The target is a Knr4/Smi1-like domain-containing protein from an unclassified *Variovorax*, and the binder is a nanobody.

Target sequence: MNLEDPFRAVEEWSGCAISQPLRALLSSLGDTTVGDLAHFYAPVDLLERNETYETRTYCPGWLTIGDDGGGSAIVVAPDRWPTAVYLVGHGSMSRADFVEVAEDLREWISSDCSCRFPR

Starting binder sequence: EVQLQASGGGFVQPGGSLRLSCAASGYTLEYLSIGWFRQAPGKEREFVSAISDDPDGTTYYADSVKGRFTISRDNSKNTVYLQMNSLRAEDTATYYCAPILQKRYIRSVEGVKYWGQGTQVTVSS

Predicted structure:
């Protein structure tokens, strides 16, 4: 049993593949806050956090990768790269309530998870 | 946690050359900015060089190494290199590589969360 790949547990639970670039990024971040508000989960915590927020139930096909410390989840489509970034309130977790805050997760983090990029 | 392996260190005379390698197993470096850093005995860690993940592969160098060191990336080998030429005694240090995730830290040690073991470079007569 390989306990060094926490992403496999999440993939098996969710039924969604997690892209290699996303794995690299989340592993490099670990449990950390970027900018003022974006808190990212360590890979070993991803399964428990997504079970707690019931991501598979409320927005199948998505993965919660963090939160804003103010009641919203940070969610992405885990099988895409580049992948856009959305916020959704923990009380909803519904796709209909997603608010796009970045078109590209990598660029968002690179810029300190600041306000949404103009497009 | 990400573990990058720095290798290629050794003993070399002043004026000599070495090439360091930064590699990862289990994930790709292609989408990460990578920095080289060093720590001499009794000194704090300092920035040496970085290569960004942007398509142009923008490179950065500390003033003390400009013109002597060259950073490069080979995505087909999943490796970042630091070519060190015209080595001096003051280049003696343990060298580390690490991902850089925020542009504000591209020239800084402050963004590094995990340092790994590093590789020793010793420049002496």
């Amino acid at each position: 049993m390989n306990l060094e790949d926490p992403f496999r547990a999440v993939e098996e639970w969710s039924g969604c593949a997690i892209s290699q670039p996303l794995r690299a990024l989340l592993s490099s971040l670990g449990d950390t806050t970027v900018g003022d508000l974006a808190h990212f989960y360590a890979p070993v915590d991803l399964l428990e956090r997504n079970e707690t927020y019931e991501t598979r139930t409320y927005c199948p096909g998505w993965l919660t990768i963090g939160d804003d410390g103010g009641g919203s989840a940070i969610v992405v489509a885990p099988d895409r790269w580049p992948t856009a970034v959305y916020l959704v309130g923990h009380g909803s977790m519904s796709r209909a309530d997603f608010v796009e805050v970045a078109e590209d997760l990598r660029e968002w983090i690179s810029s300190d998870c600041s306000c949404r990029f103009p497009r | 946690e990400v573990q990058l392996q720095a290798s290629g260190g050794g003993f070399v005379q002043p004026g000599g050359s070495l090439r360091l390698s930064c590699a990862a197993s289990g994930y790709t470096l292609e989408y990460l900015s990578i920095g080289w850093f060093r720590q001499a005995p009794g000194k704090e860690r300092e920035f040496v060089s970085a290569i960004s993940d942007d398509p142009d592969g923008t490179t950065y160098y500390a003033d003390s190494v400009k013109g002597r060191f060259t950073i490069s990336r080979d995505n087909s080998k999943n490796t970042v290199y630091l070519q060190m030429n015209s080595l001096r005694a003051e280049d003696t240090a343990t060298y580390y590589c690490a991902p850089i995730l925020q542009k504000r830290y591209i020239r800084s040690v402050e963004g590094v969360k995990y340092w790994g073991q590093g590789t020793q470079v010793t420049v002496s007569s």

Every structure and every binding outcome described here was computed by a structure prediction model; none was measured. Residues are numbered sequentially along each chain.

## Trial 1: position 101

The edit is L to P at position 101, in the binder's CDR3. In the starting design, L101 rests against S28 and L29 of the target, and its backbone hydrogen-bonds to the target's R106.

The variant is predicted to bind far worse than the starting design, which stays the running best. The model finds no placement it trusts, so no new contacts can be read for P101. A likely reason is that proline's small, rigid ring is a poor substitute for leucine's longer greasy side chain beside L29.

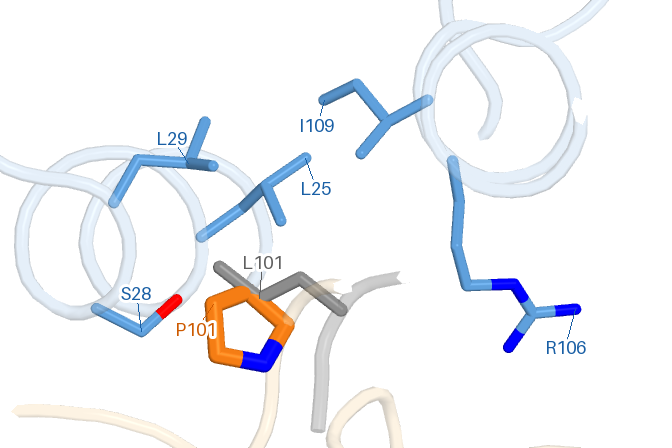
The L101P edit, with the old side chain in gray, the new one in orange and target residues including S28, L29 and R106 in blue. Here and below, any dashes link polar atoms that lie close in one sampled model; the description keeps to bonds found in a majority of the models.

## Trial 2: positions 32 and 33

Two neighbors in CDR1 change together: L to N at position 32 and S to R at position 33. L32 grazes the target's A24 and S28, while S33 lies close to the target's R106 without making much of it.

Predicted affinity is far lower than that of the running best, which is unchanged. The binder has no reliable pose, so neither new residue can be assigned a contact. One plausible cause is charge: R33 would bring a second positive group toward the target's R106. The loss of greasy surface at position 32 may matter too, and the pair cannot be separated.

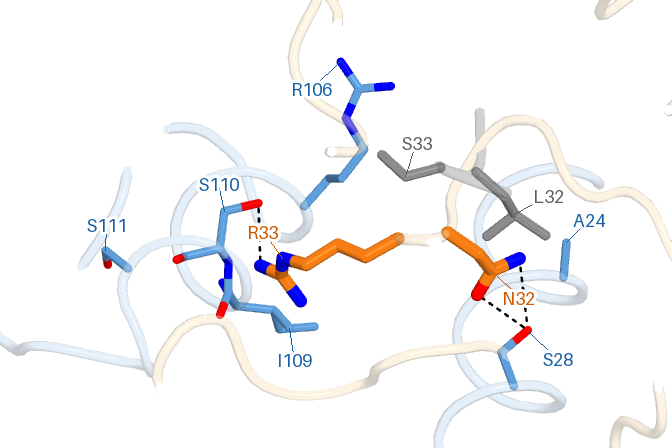
The L32N and S33R edits, shown with target residues including A24, S28 and R106.

## Trial 3: positions 31 and 32

This trial pairs Y to H at position 31 with L to T at position 32, both in CDR1. Y31 lies against P21 of the target; L32 brushes A24 and S28.

The pair is predicted to bind much more weakly, and the running best stands. Again the model commits to no pose, leaving the fate of H31 and T32 unknown. Both replacements are smaller and more polar than the residues they displace, which probably suits P21 and A24 less well, though the trial does not show which edit does the harm.

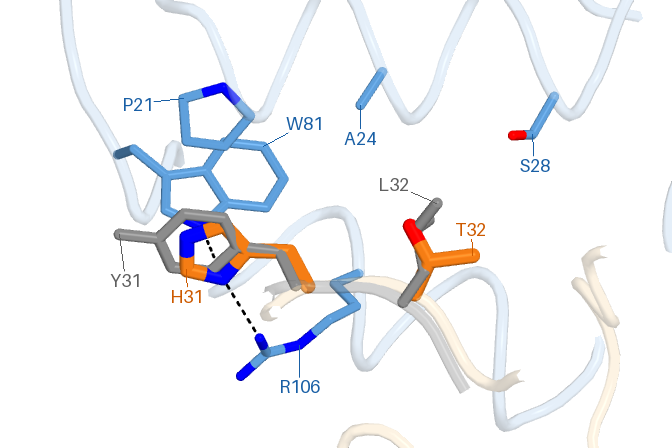
The Y31H and L32T edits, shown with target residues including P21, A24 and S28.

## Trial 4: positions 101 and 102

Two CDR3 residues become aromatic: L to Y at position 101 and Q to Y at position 102. L101 has the contacts described in the first trial. Q102 sits against the target's V34 and hydrogen-bonds to D112.

The model expects far weaker binding than the running best gives, so neither edit is kept. No dependable pose emerges. Tyrosine is bulkier than either residue it replaces, and two large rings side by side may not fit in the space that leucine and glutamine occupy. The blame cannot be divided between them.

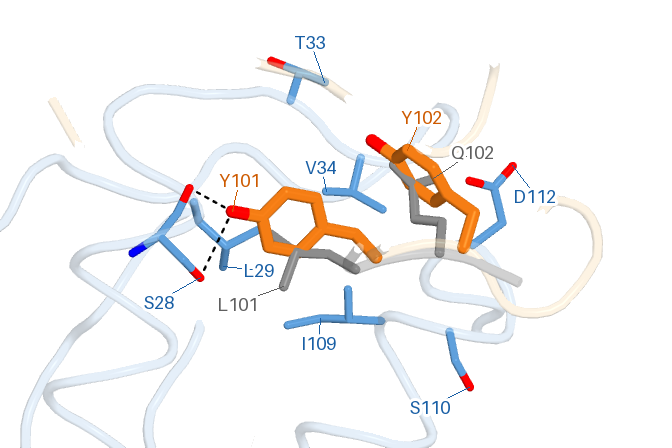
The L101Y and Q102Y edits, shown with target residues including S28, L29, V34 and D112.

## Trial 5: positions 27 and 100

Y to G at position 27, in CDR1, is combined with I to L at position 100, in CDR3. Y27 covers A24 of the target, and I100 contributes a hydrogen bond from its backbone to R106.

Predicted binding is far worse, and the running best remains as it was. The complex has no trustworthy placement. Glycine has no side chain with which to cover A24, which may contribute; the I-to-L change is mild by comparison, but the trial does not clear it.

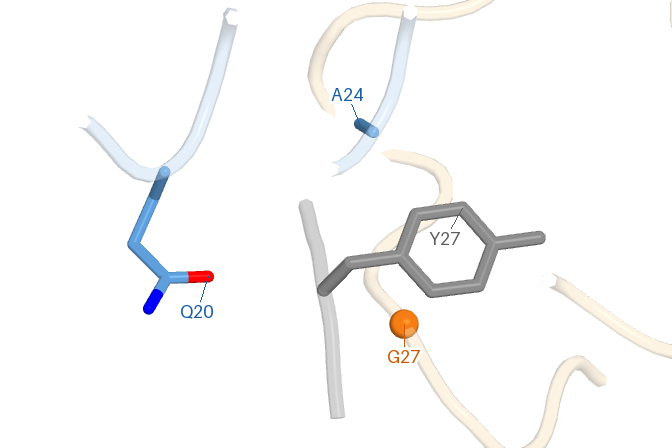
The Y27G edit, shown with target residues Q20 and A24.

## Trial 6: position 32

The edit is L to V at position 32, tried alone. L32 makes only light contact with A24 and S28 of the target.

Predicted affinity is about the same as the running best's, and the edit is not carried forward. V32 now sits against A24, and the binder's Y31 picks up a contact with the target's Q20. Valine is slightly smaller than leucine but just as greasy, which probably explains why the change is tolerated.

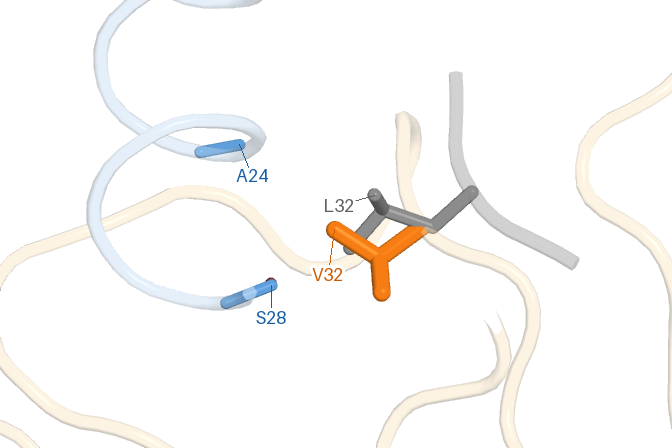
The L32V edit, shown with target residues A24 and S28.

## Trial 7: positions 33 and 53

S to K at position 33, in CDR1, comes with D to Q at position 53, in CDR2. S33 is near the target's R106 but scarcely engages it. D53 holds that same R106 in a salt bridge.

The double edit is predicted to bind far more weakly than the running best, which does not change. No confident arrangement is found. The likely problem is charge: glutamine gives up the negative group that pairs with R106, while K33 adds a positive one nearby. Either edit, or both, could be responsible.

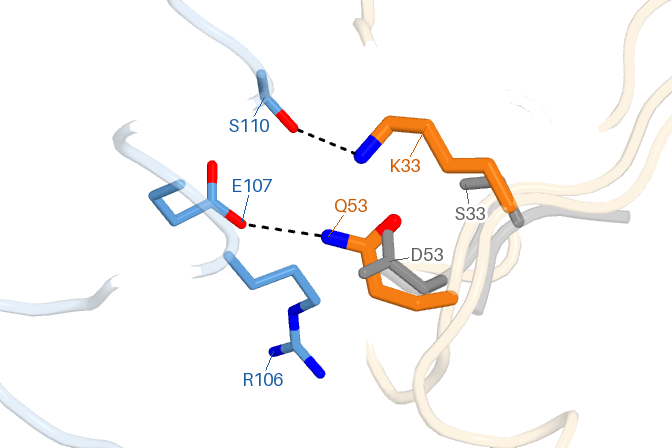
The D53Q and S33K edits, shown with target residues R106, E107 and S110.

## Trial 8: position 27

Position 27 changes alone this time, from Y to D. Y27 still covers A24 in the running best.

The outcome is a near match: predicted binding is neither clearly better nor clearly worse, and Y27 is retained. D27 keeps contact with A24 and also reaches R23, while the binder's K113 moves its hydrogen bond from the backbone of the target's D31 to T32. Aspartate's negative charge near the positive R23 may make up for the lost aromatic ring.

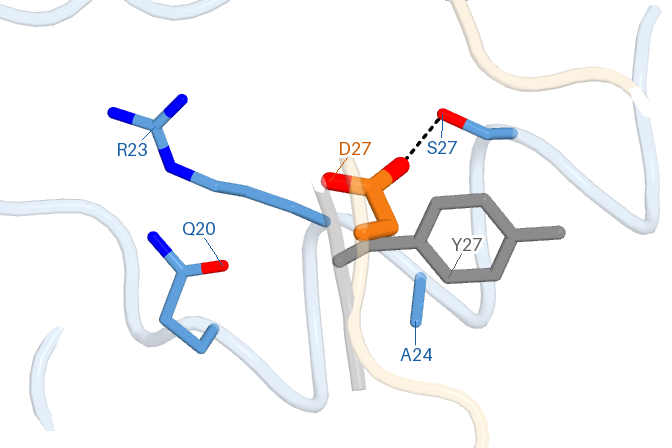
The Y27D edit, shown with target residues Q20, R23, A24 and S27.

## Trial 9: position 99

The edit is P to Q at position 99, near the start of CDR3. P99 sits against S28 on the target.

Predicted affinity falls a long way below the running best's, and P99 stays. The model offers no reliable pose, so what Q99 would touch is unknown. Glutamine is longer, more flexible and more polar than proline, and may not fit the compact contact at S28.

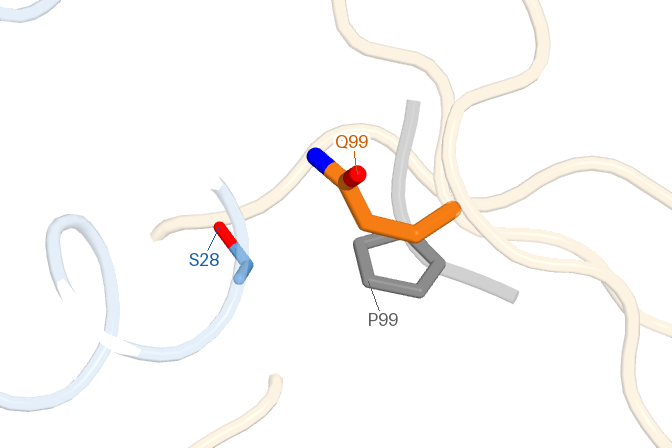
The P99Q edit, shown with target residue S28.

## Trial 10: positions 53 and 113

Two residues become serine: D to S at position 53, in CDR2, and K to S at position 113, in CDR3. D53 forms the salt bridge with R106. K113 uses its side chain to hydrogen-bond to the backbone of the target's D31.

The pair is predicted to bind worse than the running best, plainly though not drastically, and is dropped. S53 still hydrogen-bonds to R106, but S113 only skims S28 and L29. The binder's D54 also ends up near the target's E107, two negative charges close together. Trading a salt bridge for an uncharged hydrogen bond probably costs something, although the loss at position 113 is mixed in.

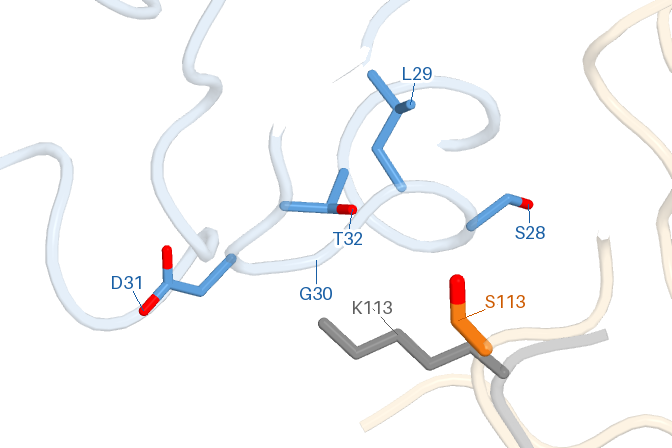
The K113S edit, shown with target residues including S28, L29, D31 and T32.

## Trial 11: position 26

The edit is G to A at position 26, at the start of CDR1. G26 barely reaches the target's Q20.

This variant is predicted to bind better, and it becomes the new running best, so A26 is carried into every later trial. A26 itself has no steady contact with the target. The contacts therefore do not explain the gain.

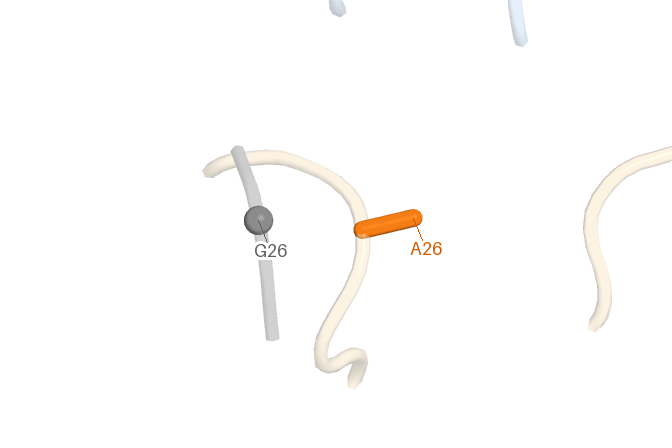
The G26A edit, with no target residue close enough to be drawn.

## Trial 12: positions 31 and 32

With A26 in place, Y to R at position 31 is joined by L to F at position 32. Y31 lies against P21, and L32 now rests more firmly on A24.

The model predicts much weaker binding, and the running best holds. No pose is dependable enough to give contacts for R31 or F32. Arginine swaps an aromatic ring for a charged chain beside P21, and phenylalanine is bulkier than leucine beside A24; either could contribute.

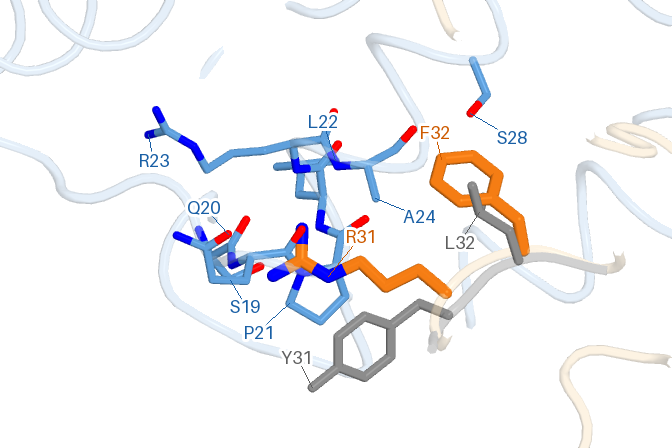
The Y31R and L32F edits, with the variant laid onto the earlier design's pose near target residues including Q20, P21, A24 and S28.

## Trial 13: position 32

The edit is L to P at position 32, on its own. L32 rests against A24 of the target.

Predicted binding is far worse than the running best's, so L32 remains. The model cannot place the binder with confidence. Valine was tolerated here and is also smaller than leucine, so modest size alone is not the issue; proline's rigid ring is the more likely culprit.

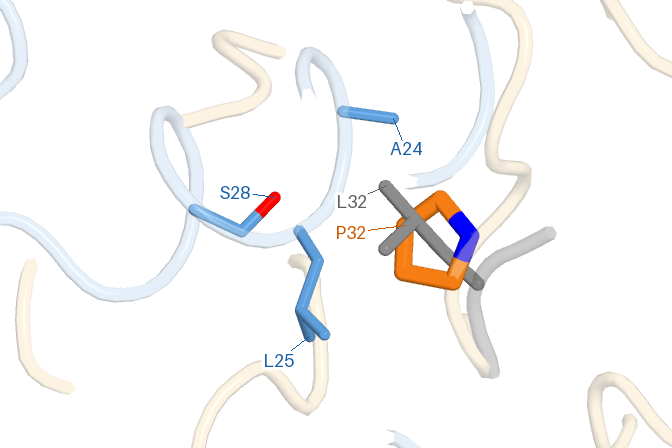
The L32P edit, with the variant laid onto the earlier design's pose near target residues A24, L25 and S28.

## Trial 14: position 101

The edit is L to V at position 101. L101 still touches S28 and L29 and makes its backbone hydrogen bond to R106.

Even this conservative change is predicted to bind far more weakly, and the running best is unchanged. V101 does find greasy neighbors on the target, namely L25, L29 and I109, but the contact with S28 and the hydrogen bond to R106 are gone. Valine's shorter side chain may fill the site less well, though these contacts do not fully account for so large a drop.

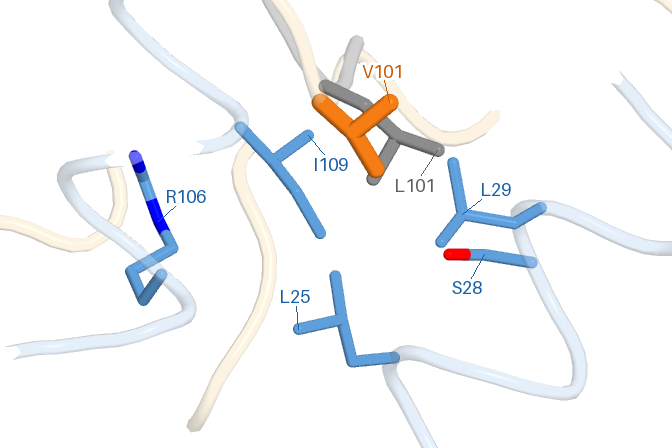
The L101V edit, shown with target residues L25, S28, L29, R106 and I109.

## Trial 15: positions 101 and 104

L to N at position 101 is paired with R to P at position 104, both in CDR3. L101 has the same contacts as before. R104 sits against the target's D112 and forms a salt bridge with it.

The pair is predicted to bind far worse, and neither edit is kept. No trusted pose results. Asparagine is polar where leucine met L29, and proline cannot replace arginine's positive charge opposite D112. Both losses are plausible causes, and they cannot be told apart.

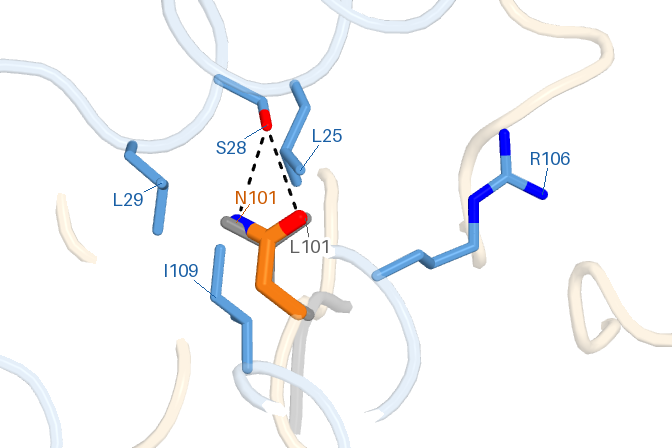
The L101N edit, shown with target residues including S28, L29 and R106.

## Trial 16: positions 28 and 103

T to L at position 28, in CDR1, is combined with K to R at position 103, in CDR3. T28 only brushes Q20 and A24. K103 lies against S110 and shares a backbone-to-backbone hydrogen bond with it.

Predicted affinity is higher than the running best's, and both edits are adopted. L28 now rests on Q20, Y31 gains contact with A24, and R103 keeps its hold on S110 while forming a salt bridge with E107. More greasy surface in CDR1 and a charge pair in CDR3 may both help, but their shares are unknown.

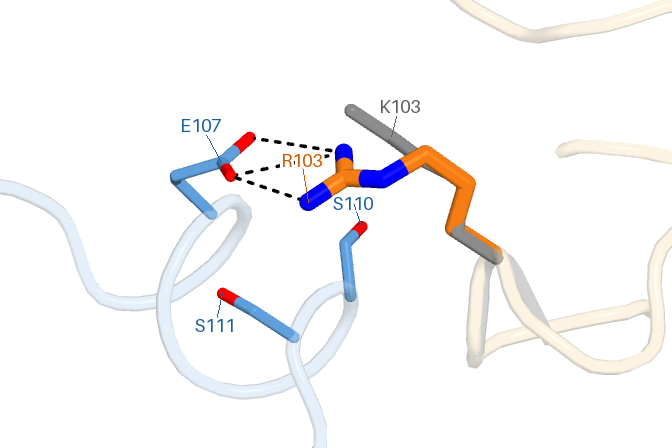
The K103R edit, shown with target residues E107, S110 and S111.

## The best design

The overall best is this last variant, which carries G26A, T28L and K103R. It is predicted to bind far better than the starting design, with a confidently modelled interface.

Final binder sequence: EVQLQASGGGFVQPGGSLRLSCAASAYLLEYLSIGWFRQAPGKEREFVSAISDDPDGTTYYADSVKGRFTISRDNSKNTVYLQMNSLRAEDTATYYCAPILQRRYIRSVEGVKYWGQGTQVTVSS

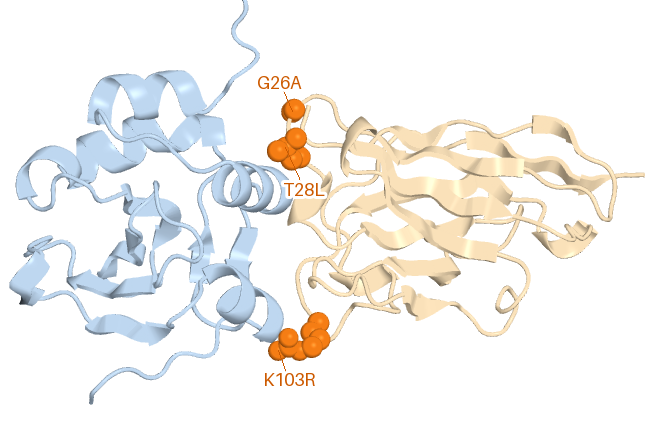
The whole final complex, with the target in pale blue, the binder in pale orange and the side chains that differ from the start as orange spheres.

## What this target wants from a binder

The predictions favor a binder that covers the helical stretch from Q20 to L29 with greasy and aromatic side chains, and meets the charged stretch from R106 to D112 with matching charges.

Position 101 is the most demanding. Leucine is favored there: proline and valine each fail alone, and tyrosine and asparagine fail in pairs. Proline at position 99 is also favored, since glutamine alone is predicted to be very costly. At position 32, leucine or valine suits A24, while proline should be avoided; asparagine, threonine and phenylalanine look poor, but were tried only alongside other edits. Tyrosine at position 31 is worth keeping for P21, Q20 and A24, with the same caution. Position 27 is more forgiving, accepting tyrosine or aspartate, while glycine remains doubtful.

For charge, the predictions favor a negative residue at position 53 facing R106, and positive ones at positions 103 and 104 facing E107 and D112. Added positive charge at position 33, near R106, is best avoided, though the evidence comes only from paired edits. Glutamine at position 102 is a sensible choice for V34 and D112. Alanine at position 26 is favored without a contact to explain it, and leucine at position 28 is promising, though its benefit is not separated from that of arginine at position 103.